# Fitting a minibinder to a mixed surface on gp36

How does a small protein cover hydrophobic side chains without stranding the polar groups beside them? That is the problem posed by this site on the Mu-like prophage protein gp36 of Brevinema andersonii, where phenylalanine and leucine lie among amides and acids. Nothing here has been tested at the bench: the structures and all effects on binding come from computation.

Target sequence: MKKNSETRYCSIEDIFNACQGTAVLSWAKDDSRESNETALSRINLAINRAEEEINLYIGKVYMLPLKQIPSSLTDICVRLTLYSLLSRKGLTENSSDTTIKHNRDSALKSLEMIANGKLDLGIKMPKEEHQICYSFRRKKW

Starting binder: SEENRRYIAFIKSLIRLLERQLNQKIAAKNAVRPGSPRARQLAREIAMLQDFIRDLIIMLRAAEAQ

The predicted pose of the binder on its target:
Amino acid sequence: MKKNSETRYCSIEDIFNACQGTAVLSWAKDDSRESNETALSRINLAINRAEEEINLYIGKVYMLPLKQIPSSLTDICVRLTLYSLLSRKGLTENSSDTTIKHNRDSALKSLEMIANGKLDLGIKMPKEEHQICYSFRRKKW
Amino acid sequence: SEENRRYIAFIKSLIRLLERQLNQKIAAKNAVRPGSPRARQLAREIAMLQDFIRDLIIMLRAAEAQ
């Protein structure tokens, strides 16, 4: 199981702070017989996948890995993770599923705006980075 | 090790968080009609959280023994 110190944008604790633990566990298990250790592993995997998705967007503008993780990025990661966990069970029309879907859509819109240069994370960029990455960060300065 | 200390702190924080959620569910169950569908749902959720917290405590004790 990936420990909290290895989660770059959000932690398992962030997930359980954002959502009822019973809901999170239900989404993370294929059935009630699965162990809690398996559930934690799947939550970690969902976080890792959310981080990879975020990096596809922000890597166009920022040198990765980031030196600072702003709270807005943690929130985006939580939203994407919760959606990923919920979608394992199939989306329904109930109000909580709708809210999680809406939050995911809003997070993706924010990521698109970051990738397009329309939204700034407000973090300092490293002064020196690999030349390949500079092709994505053209000239505002 | 510093990594293990961070892991211990994480597990402790998660247990405290889930204990708060558990207490909220117990209070909610006490406020509804015994034997109602809602009371039965809350009893199942309470059992789920208790089981999860028990497993986290086992993990914590294993980490502290290292």

The binder's first helix lies along target Ile12, Glu13, Phe16 and Asn17, while its second faces target Thr22, Leu25, Asn36 and Leu40. All mutations are in the binder, and each mutant is compared with its parent, the best design up to that point.

## 1. What do Leu14→Phe and Phe52→Trp do?

The pair is predicted to be neutral, so the parent stays. Binder Phe14 adds target Ile12 and Leu40 to the leucine's contact with Phe16. Binder Trp52 leaves target Phe16, reaches Ala39 and hydrogen-bonds to Asn36. The pose shifts, giving binder Arg20 a salt bridge to target Glu13 but costing binder Gln21 its bonds to the target backbone. Gains and losses may cancel.

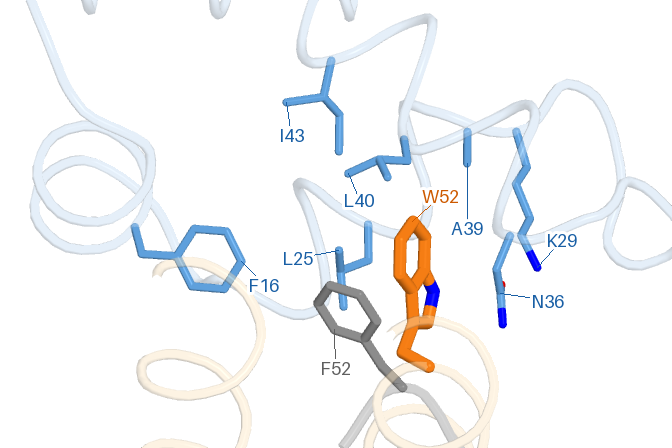
Phe52→Trp is shown near target Phe16, Leu25, Asn36 and Leu40, with the old side chain gray, the new one orange and target residues blue. Dashes in these pictures mark polar contacts in a single prediction; the text follows the consensus of the predictions, so the two can differ.

## 2. How do Glu45→Leu and Phe52→Ser fare?

Predicted binding is far weaker. In the parent's second helix, Glu45 rests against target Thr22, and Phe52 spans target Phe16, Leu25, Asn36 and Leu40. The mutant cannot be placed reliably, but a small, polar serine would probably leave that largely hydrophobic patch unfilled.

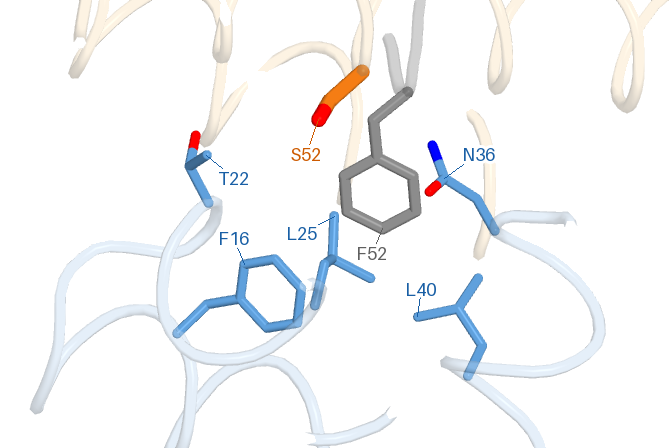
Phe52→Ser appears with target Phe16, Leu25, Asn36 and Leu40.

## 3. What follows from Asn4→Gln and Gln21→His?

This mutant is predicted to bind much worse. Binder position 4 has no lasting contact either way. Gln21, in the first helix, hydrogen-bonds to the backbone of target Phe16 and Gly21 and leans on Gln20, whereas histidine only rests against Phe16. The ring likely cannot reproduce the reach and geometry of the amide.

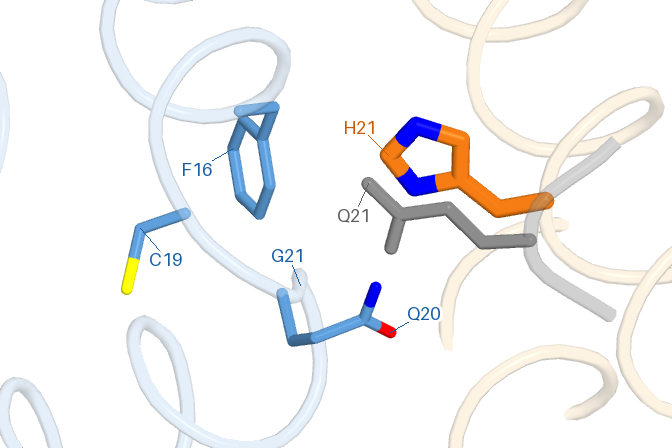
Gln21→His is drawn beside target Phe16, Cys19, Gln20 and Gly21.

## 4. What about Glu45→Arg with Phe52→Trp?

The combination is predicted to be strongly deleterious. No dependable pose shows what becomes of the contacts with target Thr22 and the patch around Phe16. Tryptophan is tolerated in mutant 1, which casts suspicion on the arginine, although that tolerance may depend on binder Phe14.

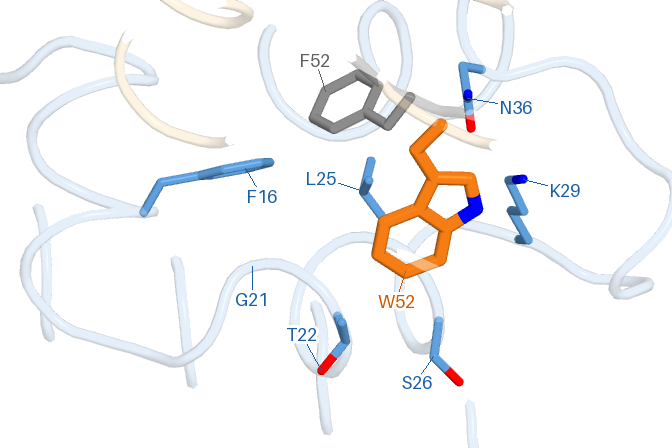
Phe52→Trp is shown among target Phe16, Thr22, Leu25 and Asn36.

## 5. How does the binder respond to Leu18→Phe and Glu45→Val?

It underperforms badly in silico. The parent's Leu18 meets target Phe16, and its Glu45 meets target Thr22. A rigid ring might crowd the former, and valine is shorter and less helix-friendly than glutamate, but the mutant's placement is too uncertain to tell.

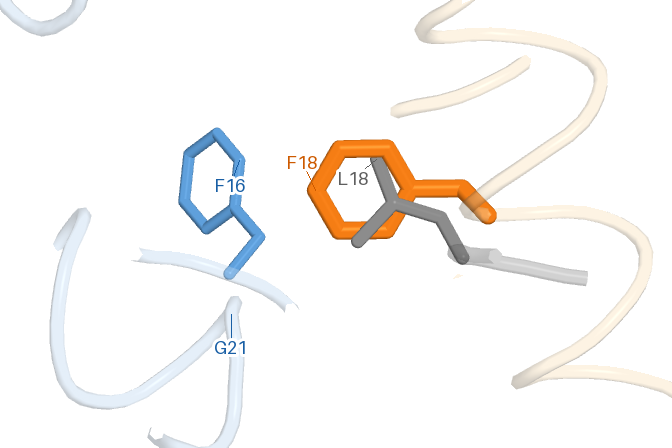
Leu18→Phe appears beside target Phe16 and Gly21.

## 6. What is the effect of Ser13→Asn and Leu17→Ala?

Predicted binding is about unchanged, and the parent is kept. Binder Asn13 touches target Glu13 without serine's hydrogen bond. Binder Ala17 only grazes target Asn17, where leucine covers both it and Phe16. Meanwhile, binder Gln21 gains a bond to the backbone of target Cys19. Either this compensates, or the lost first-helix contacts contribute little.

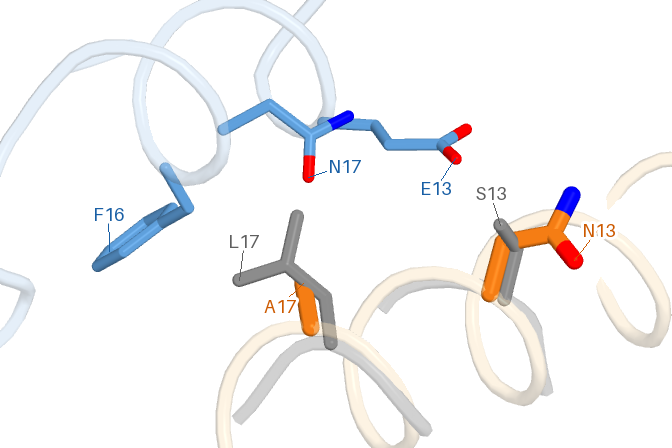
Leu17→Ala and Ser13→Asn are drawn with target Glu13, Phe16 and Asn17.

## 7. Where do Glu3→Arg and Asp51→His lead?

They are predicted to be very harmful. Binder Arg3 brushes target Met1, where glutamate has no stable partner. In the second helix, Asp51's hydrogen bond to target Asn36 gives way to a faint histidine contact. Losing that bond is the likelier cause, though the mutations are not tested separately.

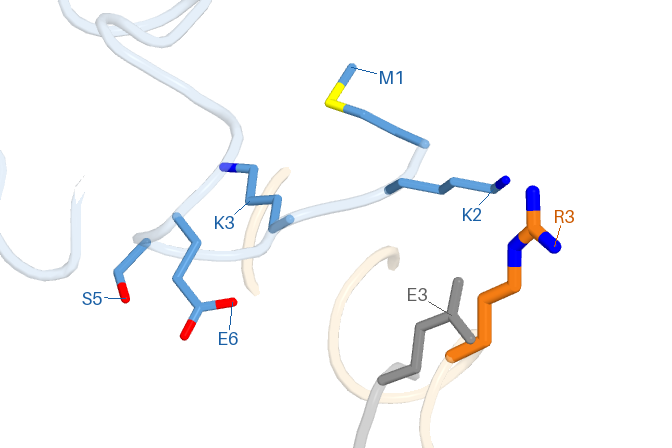
Glu3→Arg is shown near target Met1, Lys2 and Lys3.

## 8. What happens with Glu45→Asp and Met48→Gln?

The mutant is predicted to bind worse. Binder Asp45 still reaches target Thr22. Binder Met48 lies against target Thr22 and Leu25, but glutamine merely skims Thr22, perhaps because an amide suits that nonpolar contact poorly. Farther along the helix, Asp55 and Met59 lose their packing against target Asn36 and Leu40, respectively.

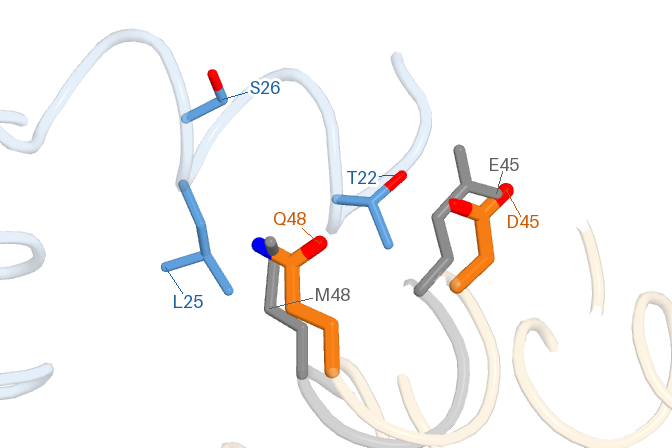
Met48→Gln and Glu45→Asp appear with target Thr22, Leu25 and Ser26.

## 9. How do Gln21→Ile and Leu56→Ser affect the design?

Predicted binding becomes much weaker, with no trustworthy arrangement of the complex. Isoleucine's side chain cannot make binder Gln21's hydrogen bonds to the target backbone. Binder Leu56 hardly reaches target Leu40, although replacing it with serine could also unsettle the binder's own fold.

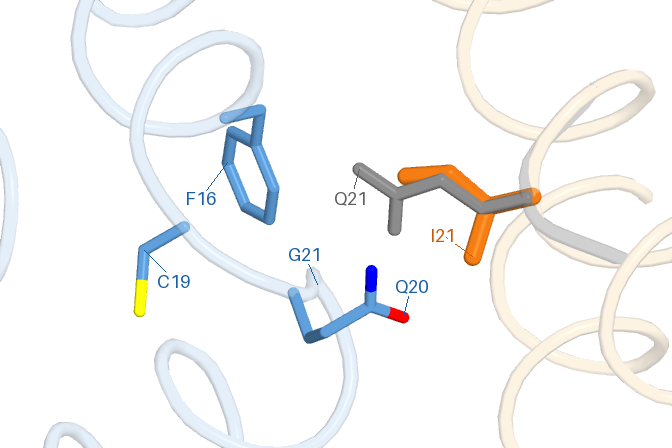
Gln21→Ile is laid onto the parent's pose beside target Phe16, Gln20 and Gly21.

## 10. What comes of Glu3→Val and Phe52→Asn?

In silico, this mutant underperforms by a wide margin, and its docking is unresolved. Binder Glu3 has no persistent target contact to lose, so the more plausible cost is trading the broad ring of binder Phe52 for a small amide.

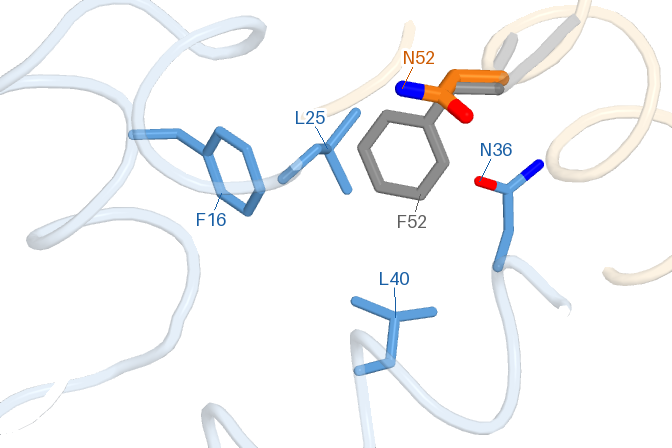
Phe52→Asn is overlaid on the parent's pose with target Phe16, Leu25, Asn36 and Leu40.

## 11. What do Leu49→Asn and Asp51→Ser change?

Together they are predicted to be deleterious. Binder Asn49 keeps leucine's contact with target Thr22, but Ser51 loses the hydrogen bond to target Asn36. The first helix gains contacts with target Leu40 and Gly21, while binder Leu17, Glu45 and Phe52 part from target Asn17, Thr22 and Phe16, respectively. The new packing apparently does not repay the losses.

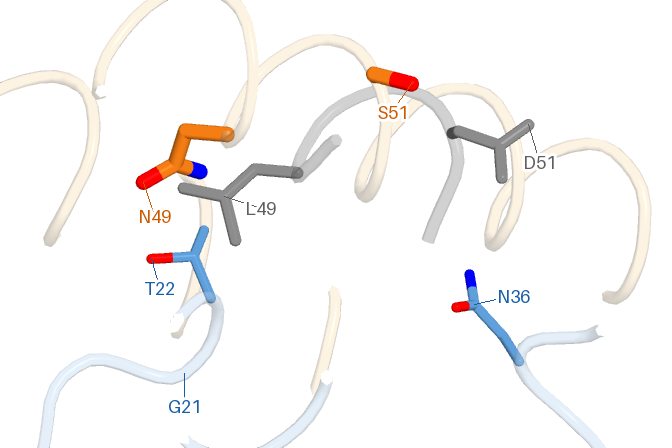
Leu49→Asn and Asp51→Ser are shown with target Gly21, Thr22 and Asn36.

## 12. How do Lys25→Glu and Phe52→Arg compare with the parent?

The mutant is predicted to bind far worse and has no well-defined pose. In the parent, Lys25 hydrogen-bonds to target Gln20 and touches Thr22. Glutamate shortens that side chain and reverses its charge, while arginine brings a charge to the hydrophobic patch under binder Phe52. Either could be costly.

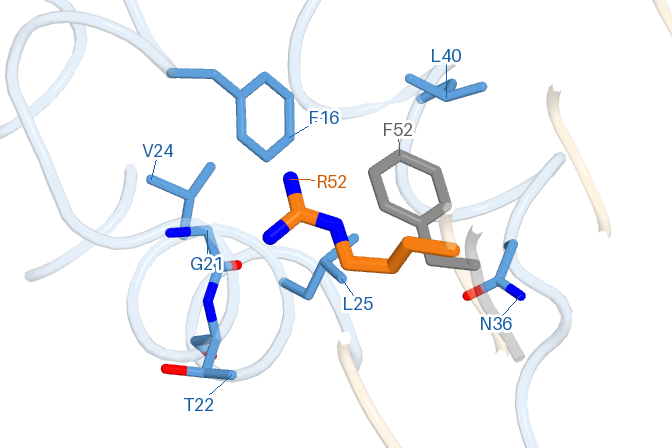
Phe52→Arg is laid onto the parent's pose among target Phe16, Leu25, Asn36 and Leu40.

## 13. What results from Met48→Gln and Asp55→His?

A large loss of binding is predicted. Binder Asp55 hydrogen-bonds to target Asn36, and histidine may fit there poorly, compounding the thinner packing seen with Gln48 in mutant 8. With the complex so uncertain, this remains conjecture.

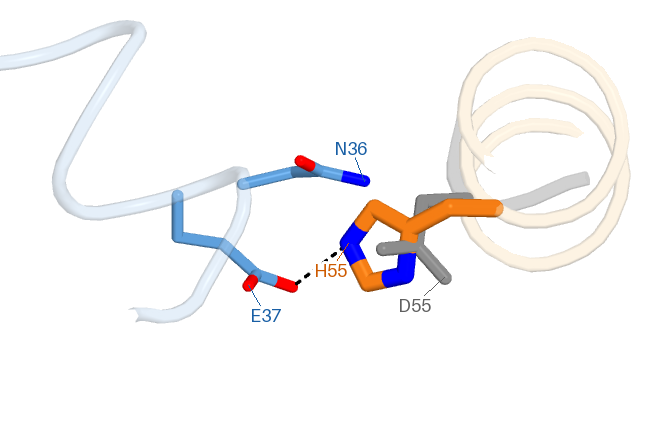
Asp55→His appears beside target Asn36 and Glu37.

## 14. What about Arg20→Tyr with Leu49→Phe?

These mutations are predicted to be highly deleterious. Binder Arg20 only skirts target Asn17, while binder Leu49 sits against target Thr22. An aromatic ring may be too bulky at the latter spot, but there is no reliable pose to confirm a clash.

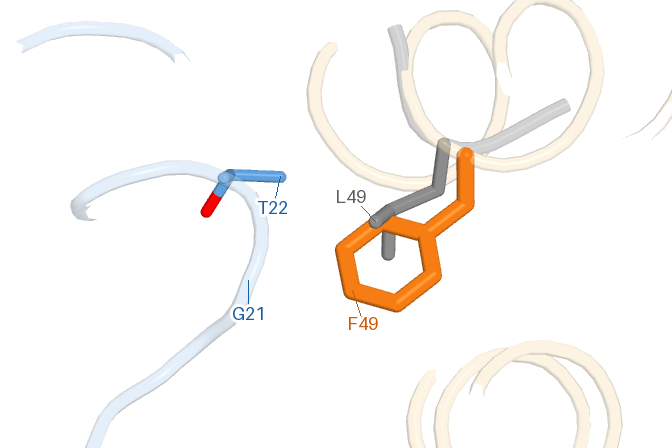
Leu49→Phe is drawn with target Gly21 and Thr22.

## 15. How do Met48→Ile and Met59→Lys fare?

Predicted binding is stronger, and this mutant becomes the parent. Both positions are in the second helix. Lys59 exchanges methionine's contact with target Leu40 for a salt bridge to Glu37. Binder Ile48 keeps target Thr22 but not Leu25, and binder Asp55 loses its packing against target Asn36. The charge pair plausibly drives the gain, though neither mutation is tested alone.

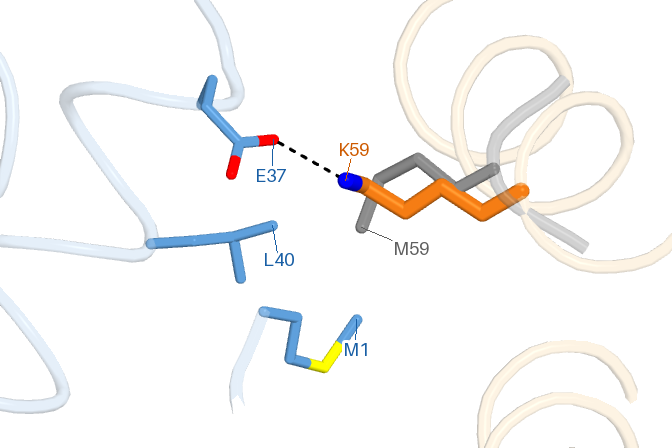
Met59→Lys is shown with target Met1, Glu37 and Leu40.

## 16. What is the effect of Leu18→Lys and Glu19→Arg?

The mutant falls far short of its new parent in silico, and its position on the target is unclear. Binder Glu19 has no regular target partner, but Leu18 adjoins target Phe16. Burying a lysine charge there would probably carry a penalty for shedding water.

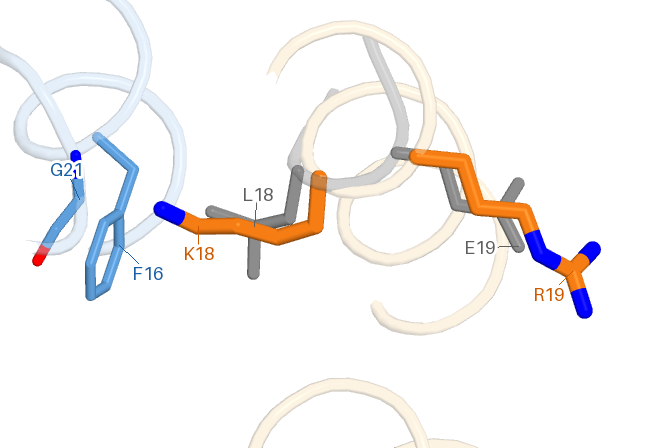
Leu18→Lys and Glu19→Arg are overlaid on the parent's pose near target Phe16 and Gly21.

## 17. What happens with Phe10→Gln and Leu18→Met?

This mutant outperforms the parent in silico, so both first-helix mutations carry forward. Binder Phe10 lies against target Met1 and Ile12, whereas glutamine just brushes Met1. Binder Met18 retains target Phe16, and binder Lys59 now also rests on target Leu40. Flexible methionine may fit the ring more comfortably, but the contacts do not clearly explain the gain.

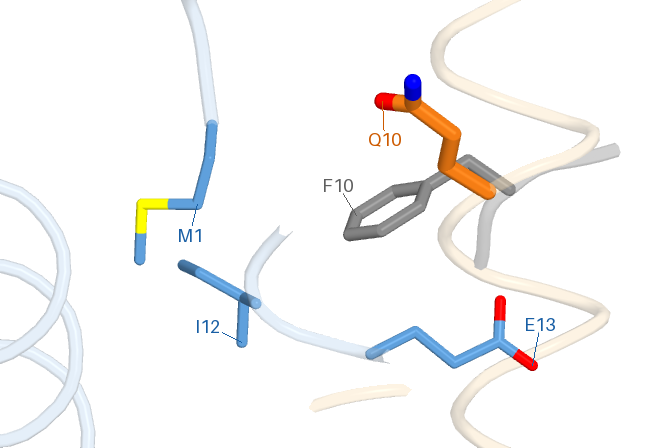
Phe10→Gln appears with target Met1, Ile12 and Glu13.

## 18. What follows from Tyr7→Leu and Gln21→Pro?

Predicted binding is much weaker. Binder Tyr7 hydrogen-bonds to the backbone of target Met1, as binder Gln21 does to that of target Phe16 and Gly21, and neither replacement holds a contact. Binder Gln10 and Leu14 gain packing, but Ser13, Leu17 and Lys59 lose interactions. Proline lacks the side-chain amide and may also distort the first helix.

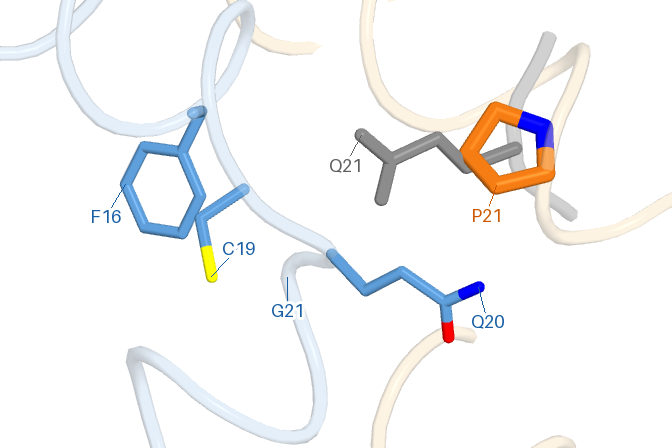
Gln21→Pro is drawn beside target Phe16, Cys19, Gln20 and Gly21.

## 19. What do Lys25→Ala and Asp55→Ala do?

They are predicted to be harmful, and the parent stands. Binder Ala25 loses lysine's hydrogen bond to target Gln20. Binder Ala55 still touches target Asn36 but lacks aspartate's bond to it. At least one of these polar links probably matters.

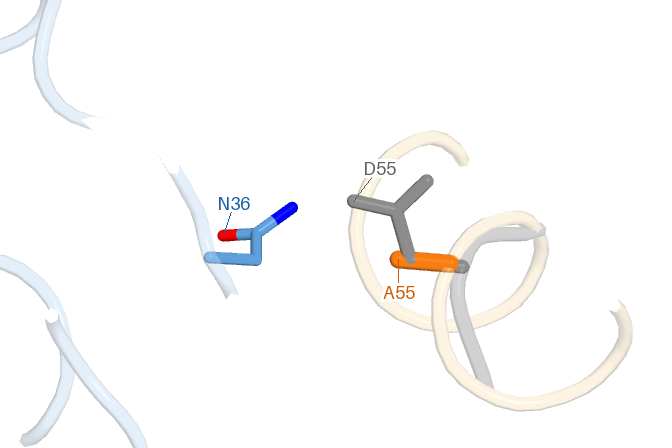
Asp55→Ala is shown beside target Asn36.

## Which design comes out ahead?

Mutant 17 is the best overall and is predicted to bind far better than the start, with a confidently modelled interface. It carries Phe10→Gln, Leu18→Met, Met48→Ile and Met59→Lys.

Final binder: SEENRRYIAQIKSLIRLMERQLNQKIAAKNAVRPGSPRARQLAREIAILQDFIRDLIIKLRAAEAQ

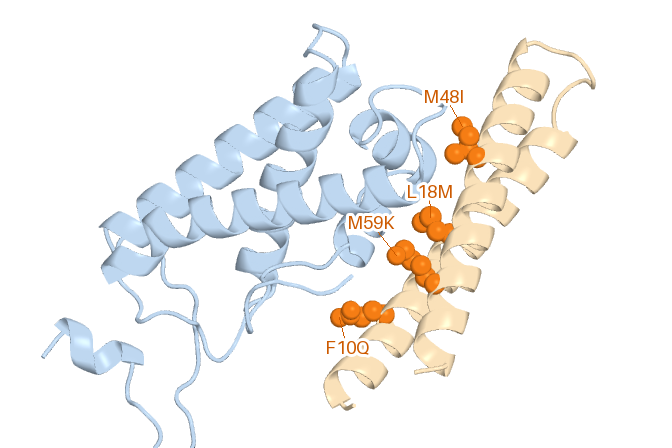
The whole final complex shows the target in pale blue and the binder in pale orange, with side chains that differ from the start as orange spheres.

## What does this target want from a binder?

The predictions favor a hydrophobic center around target Phe16, supplied by binder Leu14, Met18 and Phe52. Position 52, which also covers target Leu25 and Leu40, appears to need an aromatic ring, and position 18 a flexible, nonpolar chain. Beside them, aliphatic residues at binder positions 48 and 49 join Glu45 against target Thr22.

Around that center, they favor well-placed polar groups: binder Gln21 for the target backbone at Phe16 and Gly21, Lys25 for target Gln20, Asp51 and Asp55 for target Asn36, and Lys59 for target Glu37. Binder positions 10, 13 and 17 seem more forgiving.

Because the mutations come in pairs, each single-residue preference is an inference. With that caution, the predictions argue against replacing binder Gln21 or Glu45, putting a small polar or charged residue at 52, adding a ring at 18 or 49 or a charge at 18, and giving up the hydrogen bonds to target Asn36.